# Side-chain changes in a minibinder against an actinomycete cupin protein

A tryptophan stands out at this site on the target, a cupin type-2 domain-containing protein from Actinomycetes. It belongs to a hydrophobic helical patch, flanked by loops that carry threonine, arginine and proline. The binder is a 63-residue miniprotein with two helices. All structures and binding outcomes reported here come from computation, and none has been measured.

Target sequence: MSEQRAVTFRNGHRVTLVDRGVDERGPYLKLHHHLPQPGRQAGPHWHPELAESWTVRAGRLWFEVDGTEIVAGPGVTVSAPPRAVHQFRCEEPGTEFDHEIRPPLRHWQMFELWSALDLAGRTTAGRIPRNPLALALLWEYQDGYLAGVPAWAQRFVLGGLARIARRVGYPRPPAEV

Starting binder: HKTKEEQQYEKDIAFTEGIIAGMKLAGKVAKDPSLSPKDQKRIAYAILDAVIALAVDHAIKNN

Predicted complex (target, then binder):
């Protein structure tokens, strides 16, 4: 019985866990994304350790990587090495891409948490967590930093809030509205 | 008119943006040449402590 895992978001975005393991380059995570609607996927950020690549299979993505704009159609691979500031958005309905993360760190758990928050109605229209404790946990799981904000300030505030969230047992079941 | 749910949604967005703005402000204070190095650090972390306290209060009231 296959246990290929996937998570979804209310906007129809689907992330499928294709494979994870260890090869000659070390630990890796391979995902597939389906984006039925255009829109921002990530604002400017960077990761101190992990590297990412995106290979477009259908549709079109727009990237900025360390100030360089890249429009990626089918067959194009874009990479962000550690510490490269990058952002990207979907330019065409029905875009699909393969996504590779090395090392994975907590990135799959990040998608699981993010999907759970979104499906429970705990995110904004832009899928940003509405509760600061949830925001801090999501920040912690993505193993990176917002660009334009000092890393030490993010560690102090968001790291502090994440520790508080874990001590009080967050996340909790969705509150009734 | 806005419903209570719409009002709360707007407050949640504003508070999230405020956390980011507070961290940016602390960063600016930390490198403000009109302040001594000791005051740069002291005031920057006071701002961050306030951001944390307000975020926790917000999270408790809206959990």
């Amino acid at each position: 019985m296959s246990e290929q895992r996937a998570v979804t978001f209310r906007n129809g975005h689907r992330v499928t866990l294709v494979d994870r393991g260890v090869d000659e380059r070390g630990p890796y995570l391979k995902l597939h994304h389906h984006l039925p609607q255009p829109g921002r996927q990530a604002g400017p950020h960077w990761h101190p350790e992990l590297a990412e690549s995106w290979t477009v299979r259908a549709g079109r993505l727009w990237f900025e990587v360390d100030g360089t704009e890249i429009v990626a159609g089918p067959g194009v691979t874009v990479s962000a090495p550690p510490r490269a500031v990058h952002q990207f958005r979907c330019e065409e309905p029905g875009t699909e891409f393969d996504h590779e993360i090395r090392p994975p760190l907590r990135h799959w758990q990040m998608f699981e948490l993010w999907s759970a928050l979104d499906l429970a109605g705990r995110t904004t229209a832009g899928r940003i967590p509405r509760n600061p404790l949830a925001l801090a946990l999501l920040w912690e799981y993505q193993d990176g930093y917002l660009a334009g904000v000092p890393a030490w300030a993010q560690r102090f505030v968001l790291g502090g809030l994440a520790r508080i969230a874990r001590r009080v047992g967050y996340p909790r079941p969705p509150a009734e509205v | 008119h806005k419903t209570k749910e719409e009002q709360q949604y707007e407050k949640d967005i504003a508070f999230t943006e405020g956390i980011i703005a507070g961290m940016k402000l602390a960063g600016k204070v930390a490198k403000d040449p009109s302040l001594s190095p000791k005051d740069q650090k002291r005031i920057a972390y006071a701002i961050l402590d306030a951001v944390i306290a307000l975020a926790v209060d917000h999270a408790i009231k809206n959990n």

At the start, binder Met23, Ala30, Tyr45, Leu48, Val51 and Ile52 cover the patch around the target's Trp152, Phe156 and Val157. Binder Tyr9, Asp12 and Ile13 meet the target loop bearing Thr124 and Arg130, while Ile19, Ala55 and His58 surround the target's Pro132. Each round mutates the best design so far, called the reference, and is compared with it.

## Round 1: D12W, I20R, I52L

The variant carrying D12W, I20R and I52L ranks far worse than the starting design. On helix 1, Trp12 spreads along the target loop and hydrogen-bonds to the backbone of Arg130, but gives up the salt bridge that Asp12 makes with that residue. Arg20 only grazes the target's Leu146, where isoleucine sits firmly. On helix 2, Leu52 leaves target Phe156 and Val157 for Leu161. The lost charge pair and the disturbed hydrophobic fit are both plausible costs, which this round cannot separate.

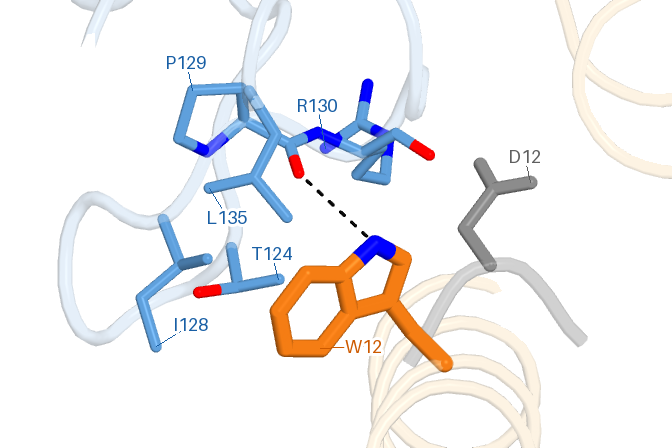
D12W beside target Thr124, Ile128, Pro129, Arg130 and Leu135, with the old side chain gray, the new one orange and target residues blue. The close-ups each come from a single predicted structure, whose polar contacts are dashed; the description keeps to bonds found in a majority of the models.

## Round 2: M23F, L48Y, V56I

Together, M23F, L48Y and V56I underperform by a wide margin in silico, and the model cannot place the variant reliably. In the reference, binder Met23 and Leu48 share the target's Ala153 and Val157, while Val56 lies at the fringe near Leu161 and Ile164. Two rigid rings may crowd a space that suits aliphatic chains, although no new contacts are available to confirm this.

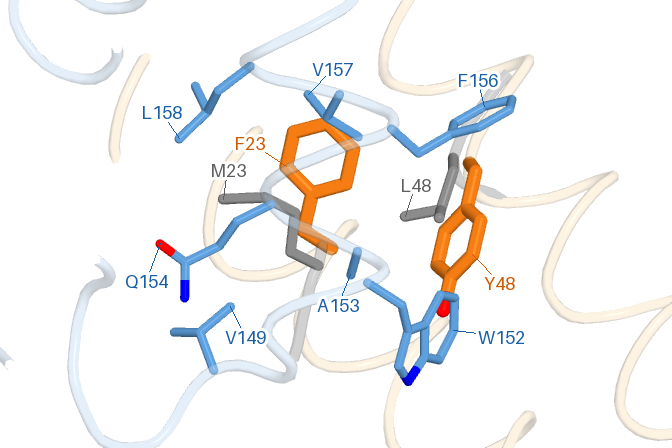
M23F and L48Y, with the variant laid onto the earlier pose, among target Val149, Trp152, Ala153, Phe156 and Val157.

## Round 3: S34D

S34D ranks worse than the reference. The position lies in the loop between the binder's helices, and neither serine nor aspartate keeps a consistent contact with the target. The interface contacts do not explain the result.

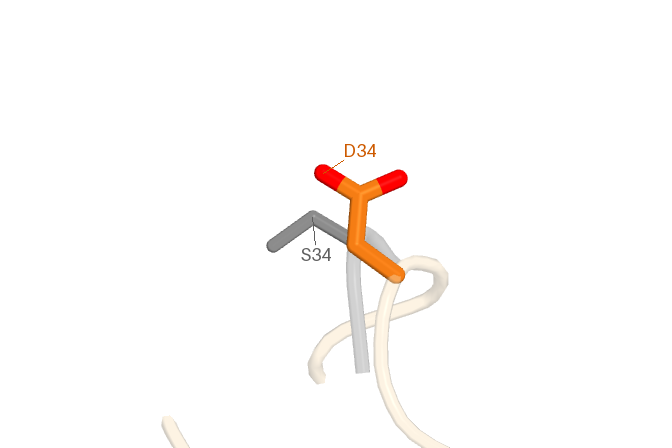
S34D, with no target residue near enough to be drawn.

## Round 4: T16V, L48I, N63I

With T16V, L48I and N63I, the binder is predicted to bind more weakly. Val16, like threonine, only skims the target, and the terminal Ile63 gains a contact with target Tyr170. Ile48 keeps the target's Trp152, Ala153 and Val157 but loses Phe156, as does binder Ile52. Moving the side-chain branch closer to the backbone may loosen the hold on that ring, though L48I is not tested alone.

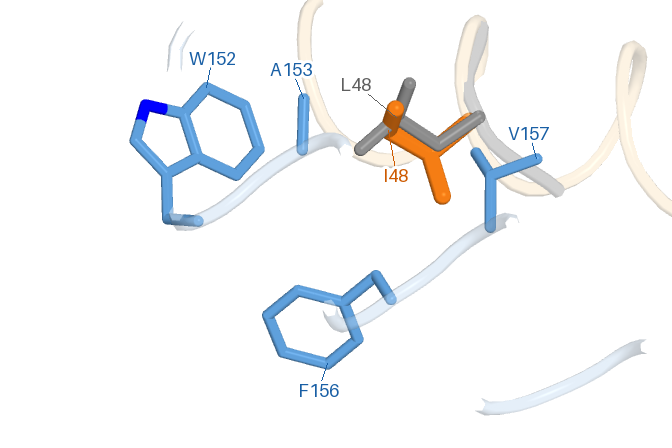
L48I next to target Trp152, Ala153, Phe156 and Val157.

## Round 5: Y9W, T16I, D39E

The combination of Y9W, T16I and D39E ranks better and becomes the reference, so all three mutations carry forward. The larger ring of Trp9 retains the target's Thr124 and extends to Ala125. Ile16 rests against target Ile128 and Leu135, which the smaller, polar threonine scarcely reaches. Position 39 on helix 2 stays clear of the target with either acid. Added nonpolar contact along helix 1 is the likely benefit, but no single mutation can take the credit.

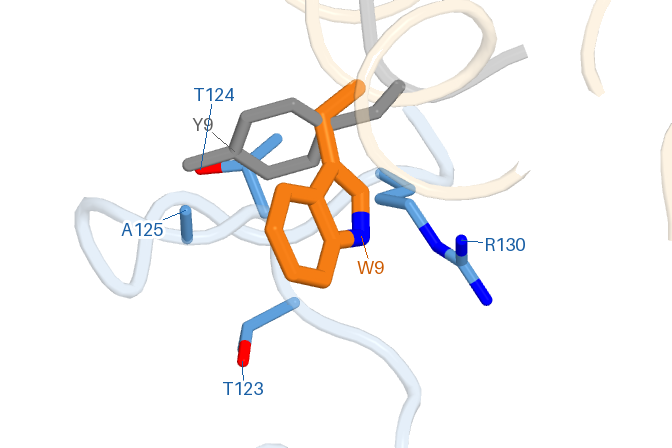
Y9W, with the old binder laid onto the new pose, near target Thr123, Thr124, Ala125 and Arg130.

## Round 6: M23F, A26T, L48K

M23F, A26T and L48K give a far worse ranking, with no dependable model of the complex. Binder Ala26 sits at the edge of the target's Trp152 in the reference, and Met23 and Leu48 lie on the hydrophobic patch. Lysine at 48 would bring a charge to this nonpolar surface, which is probably costly. Phe23 again appears in a variant that cannot be placed, but its own effect remains unresolved.

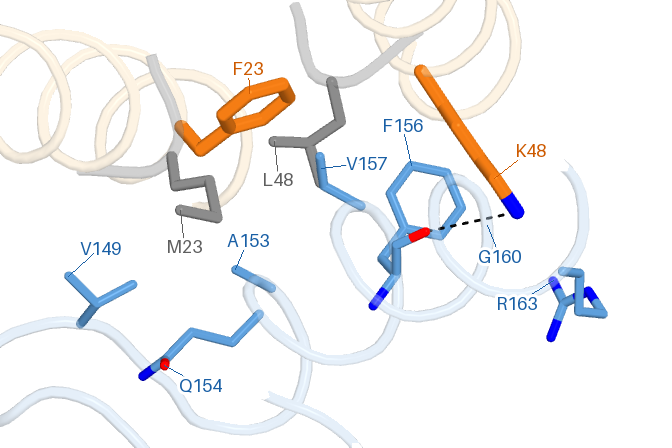
M23F and L48K near target Val149, Ala153, Gln154, Phe156, Val157, Gly160 and Arg163.

## Round 7: H58Y

H58Y outperforms the reference in silico and is carried forward. Both histidine and tyrosine, late in helix 2, lie against the target's Pro132. Aromatic faces pair well with proline rings, and the larger tyrosine may make the better cover. Elsewhere, binder Met23 picks up target Leu158, while Ile16 slips away from Ile128.

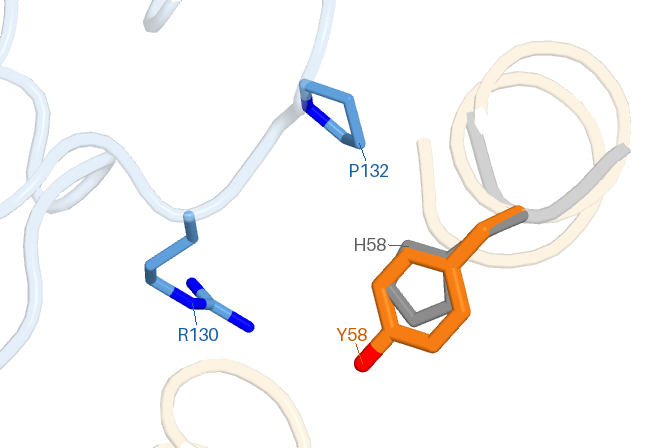
H58Y beside target Arg130 and Pro132.

## Round 8: D12Q

D12Q is predicted to weaken binding. Glutamine still touches the target's Arg130 but, being neutral, cannot form the salt bridge. Further along helix 1, Ile13, Ile16 and Met23 lose target Thr124, Leu135 and Leu158, respectively. This single mutation suggests that the charge pair helps seat the helix, in keeping with round 1.

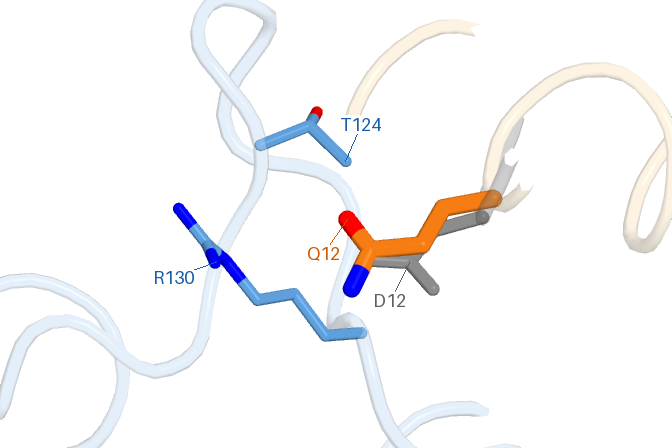
D12Q with target Thr124 and Arg130.

## Round 9: A59L

A59L ranks far worse. In the reference, Ala59 near the end of helix 2 rests on the target's Leu133, and its backbone hydrogen-bonds to Asn131. Leucine adds contact with Pro132 but loses that bond, and binder Ile19 parts from Pro132 while Ile16 trades Leu135 for Ile128. The extra bulk probably prevents the close approach that alanine allows.

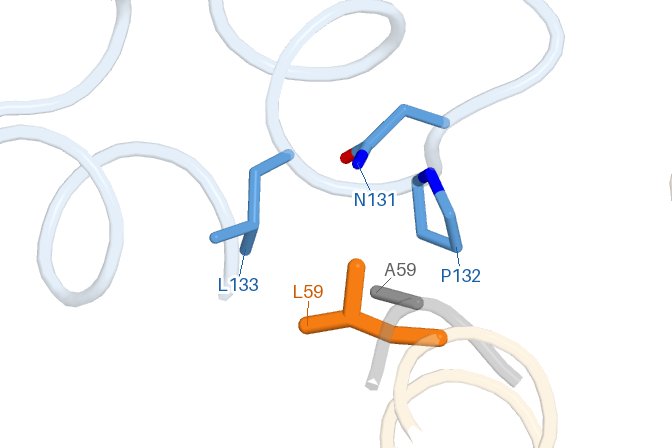
A59L against target Asn131, Pro132 and Leu133.

## Round 10: I13L, I20V, Y45F

I13L, I20V and Y45F leave the ranking essentially unchanged and are not retained. Leu13 and Val20 make only slight contact with target Thr124 and Leu146, respectively, while binder Ile16 gains Pro132. Phe45 keeps the target's Trp152 and Phe156, suggesting that the ring matters more there than the tyrosine hydroxyl.

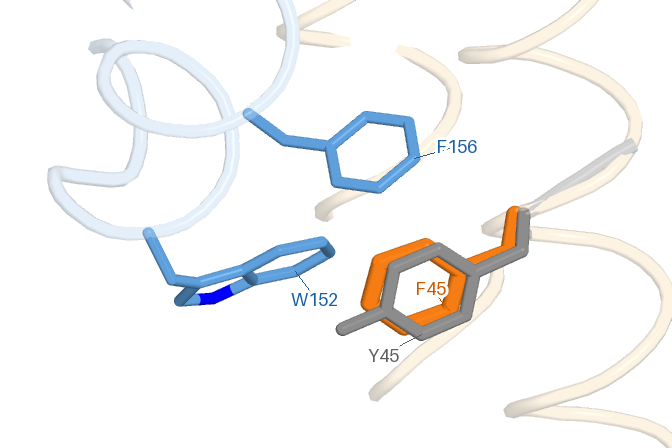
Y45F alongside target Trp152 and Phe156.

## Round 11: M23P

M23P underperforms heavily in silico. Methionine reaches across the target's Val149, Ala153, Gln154, Val157 and Leu158, whereas proline merely brushes the patch. Proline also lacks the amide hydrogen that a helix needs, so it may distort helix 1. Consistent with this, the salt bridge from binder Asp12 to target Arg130 disappears, as does the contact of Ile13 with Thr124.

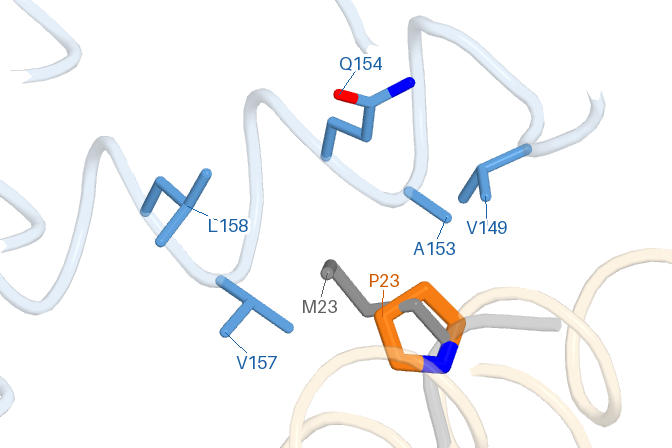
M23P facing target Val149, Ala153, Gln154, Val157 and Leu158.

## Round 12: I52V, A59L, N63H

For I52V, A59L and N63H together, predicted binding is much weaker. Val52 preserves the contacts with target Phe156 and Val157, and His63 stays on Asn131. Leu59 again loses the backbone hydrogen bond, and binder Trp9, Ile19 and Met23 each give up a contact. Since A59L alone ranks far worse, it could account for this result.

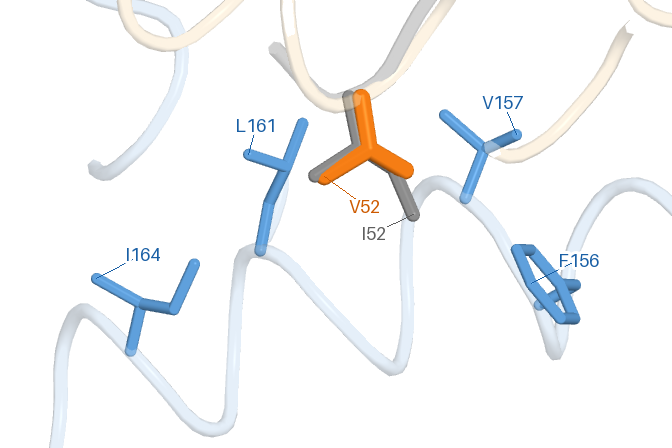
I52V near target Phe156, Val157, Leu161 and Ile164.

## Round 13: I19V

I19V ranks about level with the reference, which stays in place. The shorter side chain on helix 1 no longer reaches the target's Pro132 and only grazes Val157, and binder Met23 loses Leu158. These contacts appear dispensable, perhaps in part because other binder residues also cover the proline.

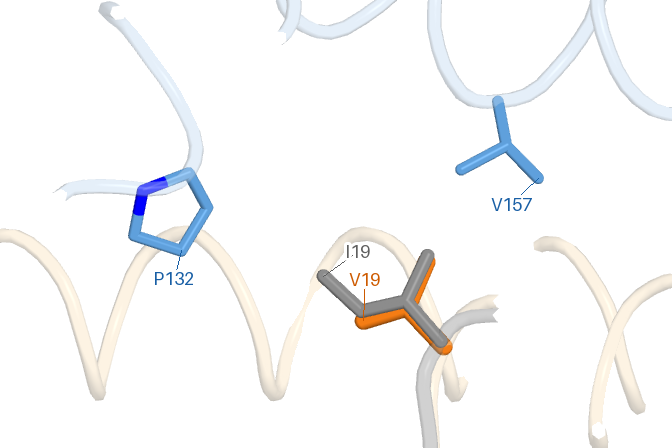
I19V with target Pro132 and Val157.

## Round 14: I13N

I13N makes no appreciable difference in silico and is not adopted. Asparagine touches the target's Thr124 as isoleucine does. Threonine has both a methyl and a hydroxyl group, which may explain why it accepts either kind of neighbor.

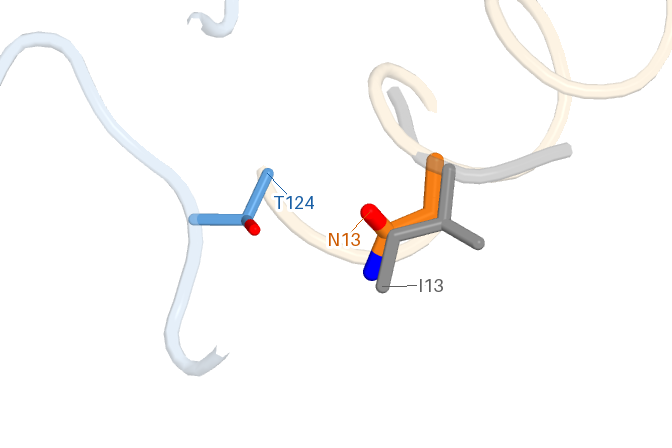
I13N next to target Thr124.

## Round 15: I16F, D49I, A59Y

The variant with I16F, D49I and A59Y ranks far worse. Phe16 keeps the target's Leu135, and Ile49 settles against Phe156, which aspartate hardly touches. Tyr59 spreads over target Asn131, Pro132, Leu133 and Tyr170, but the backbone hydrogen bond is lost, along with the contact of binder Ile19 with Pro132. The resemblance to A59L points to bulk at position 59, although the other mutations may contribute.

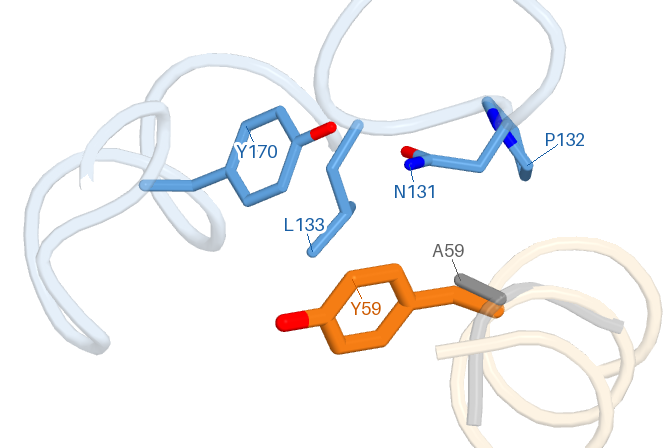
A59Y among target Asn131, Pro132, Leu133 and Tyr170.

## Round 16: L48W

L48W underperforms greatly in silico and yields no trustworthy binding geometry. In the reference, leucine fits against the target's Trp152, Ala153, Phe156 and Val157. An indole is probably too large for this space, showing that added hydrophobic area need not help where the fit is already close.

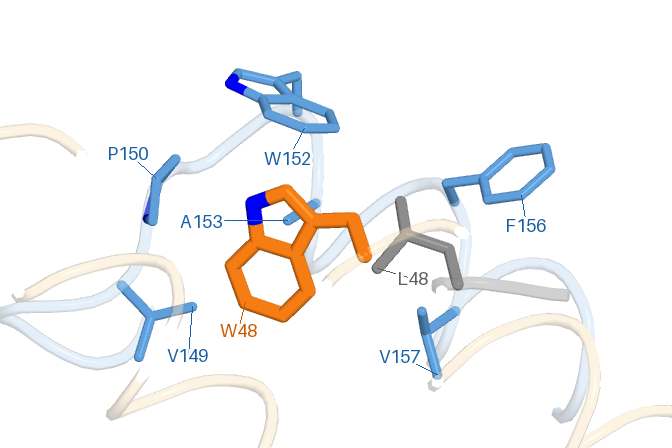
L48W with target Val149, Pro150, Trp152, Ala153, Phe156 and Val157.

## The resulting design

The best design is the round 7 variant, which carries Y9W, T16I, D39E and H58Y. It ranks far better than the start, and its interface is predicted with confidence.

Final binder: HKTKEEQQWEKDIAFIEGIIAGMKLAGKVAKDPSLSPKEQKRIAYAILDAVIALAVDYAIKNN

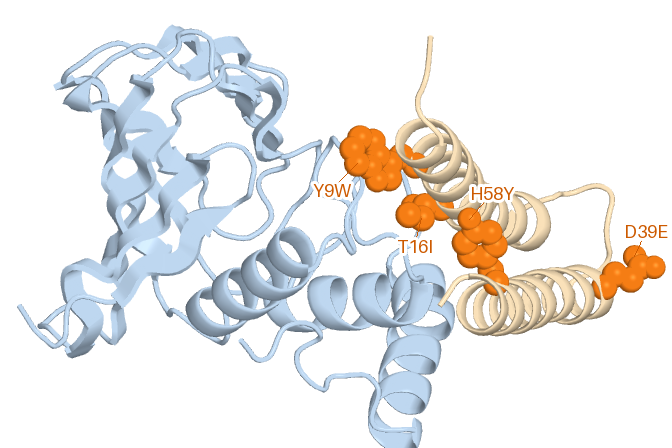
The final complex, with the target pale blue, the binder pale orange and side chains that differ from the start as orange spheres.

## What this target wants from a binder

On the hydrophobic patch around target Trp152, Phe156 and Val157, the predictions favor a long, flexible methionine at binder position 23 and leucine at 48, supported by Ile52 and an aromatic ring at 45. Every variant that replaces Met23 or Leu48 ranks worse, though only M23P and L48W are tested alone.

Along the target's loop and the start of the adjoining helix, they favor aspartate at 12 to pair with Arg130, tyrosine at 58 over Pro132, and a small alanine at 59, whose backbone can reach Asn131. Tryptophan at 9 and isoleucine at 16 are favored as part of a joint change. Positions 13 and 19 tolerate the substitutions tried.

The predictions argue against removing the negative charge at 12, placing proline at 23, enlarging 59, or putting a bulky ring or a charge at 48. Overall, they favor added contact at the margins of the site while the close fit on the patch is preserved.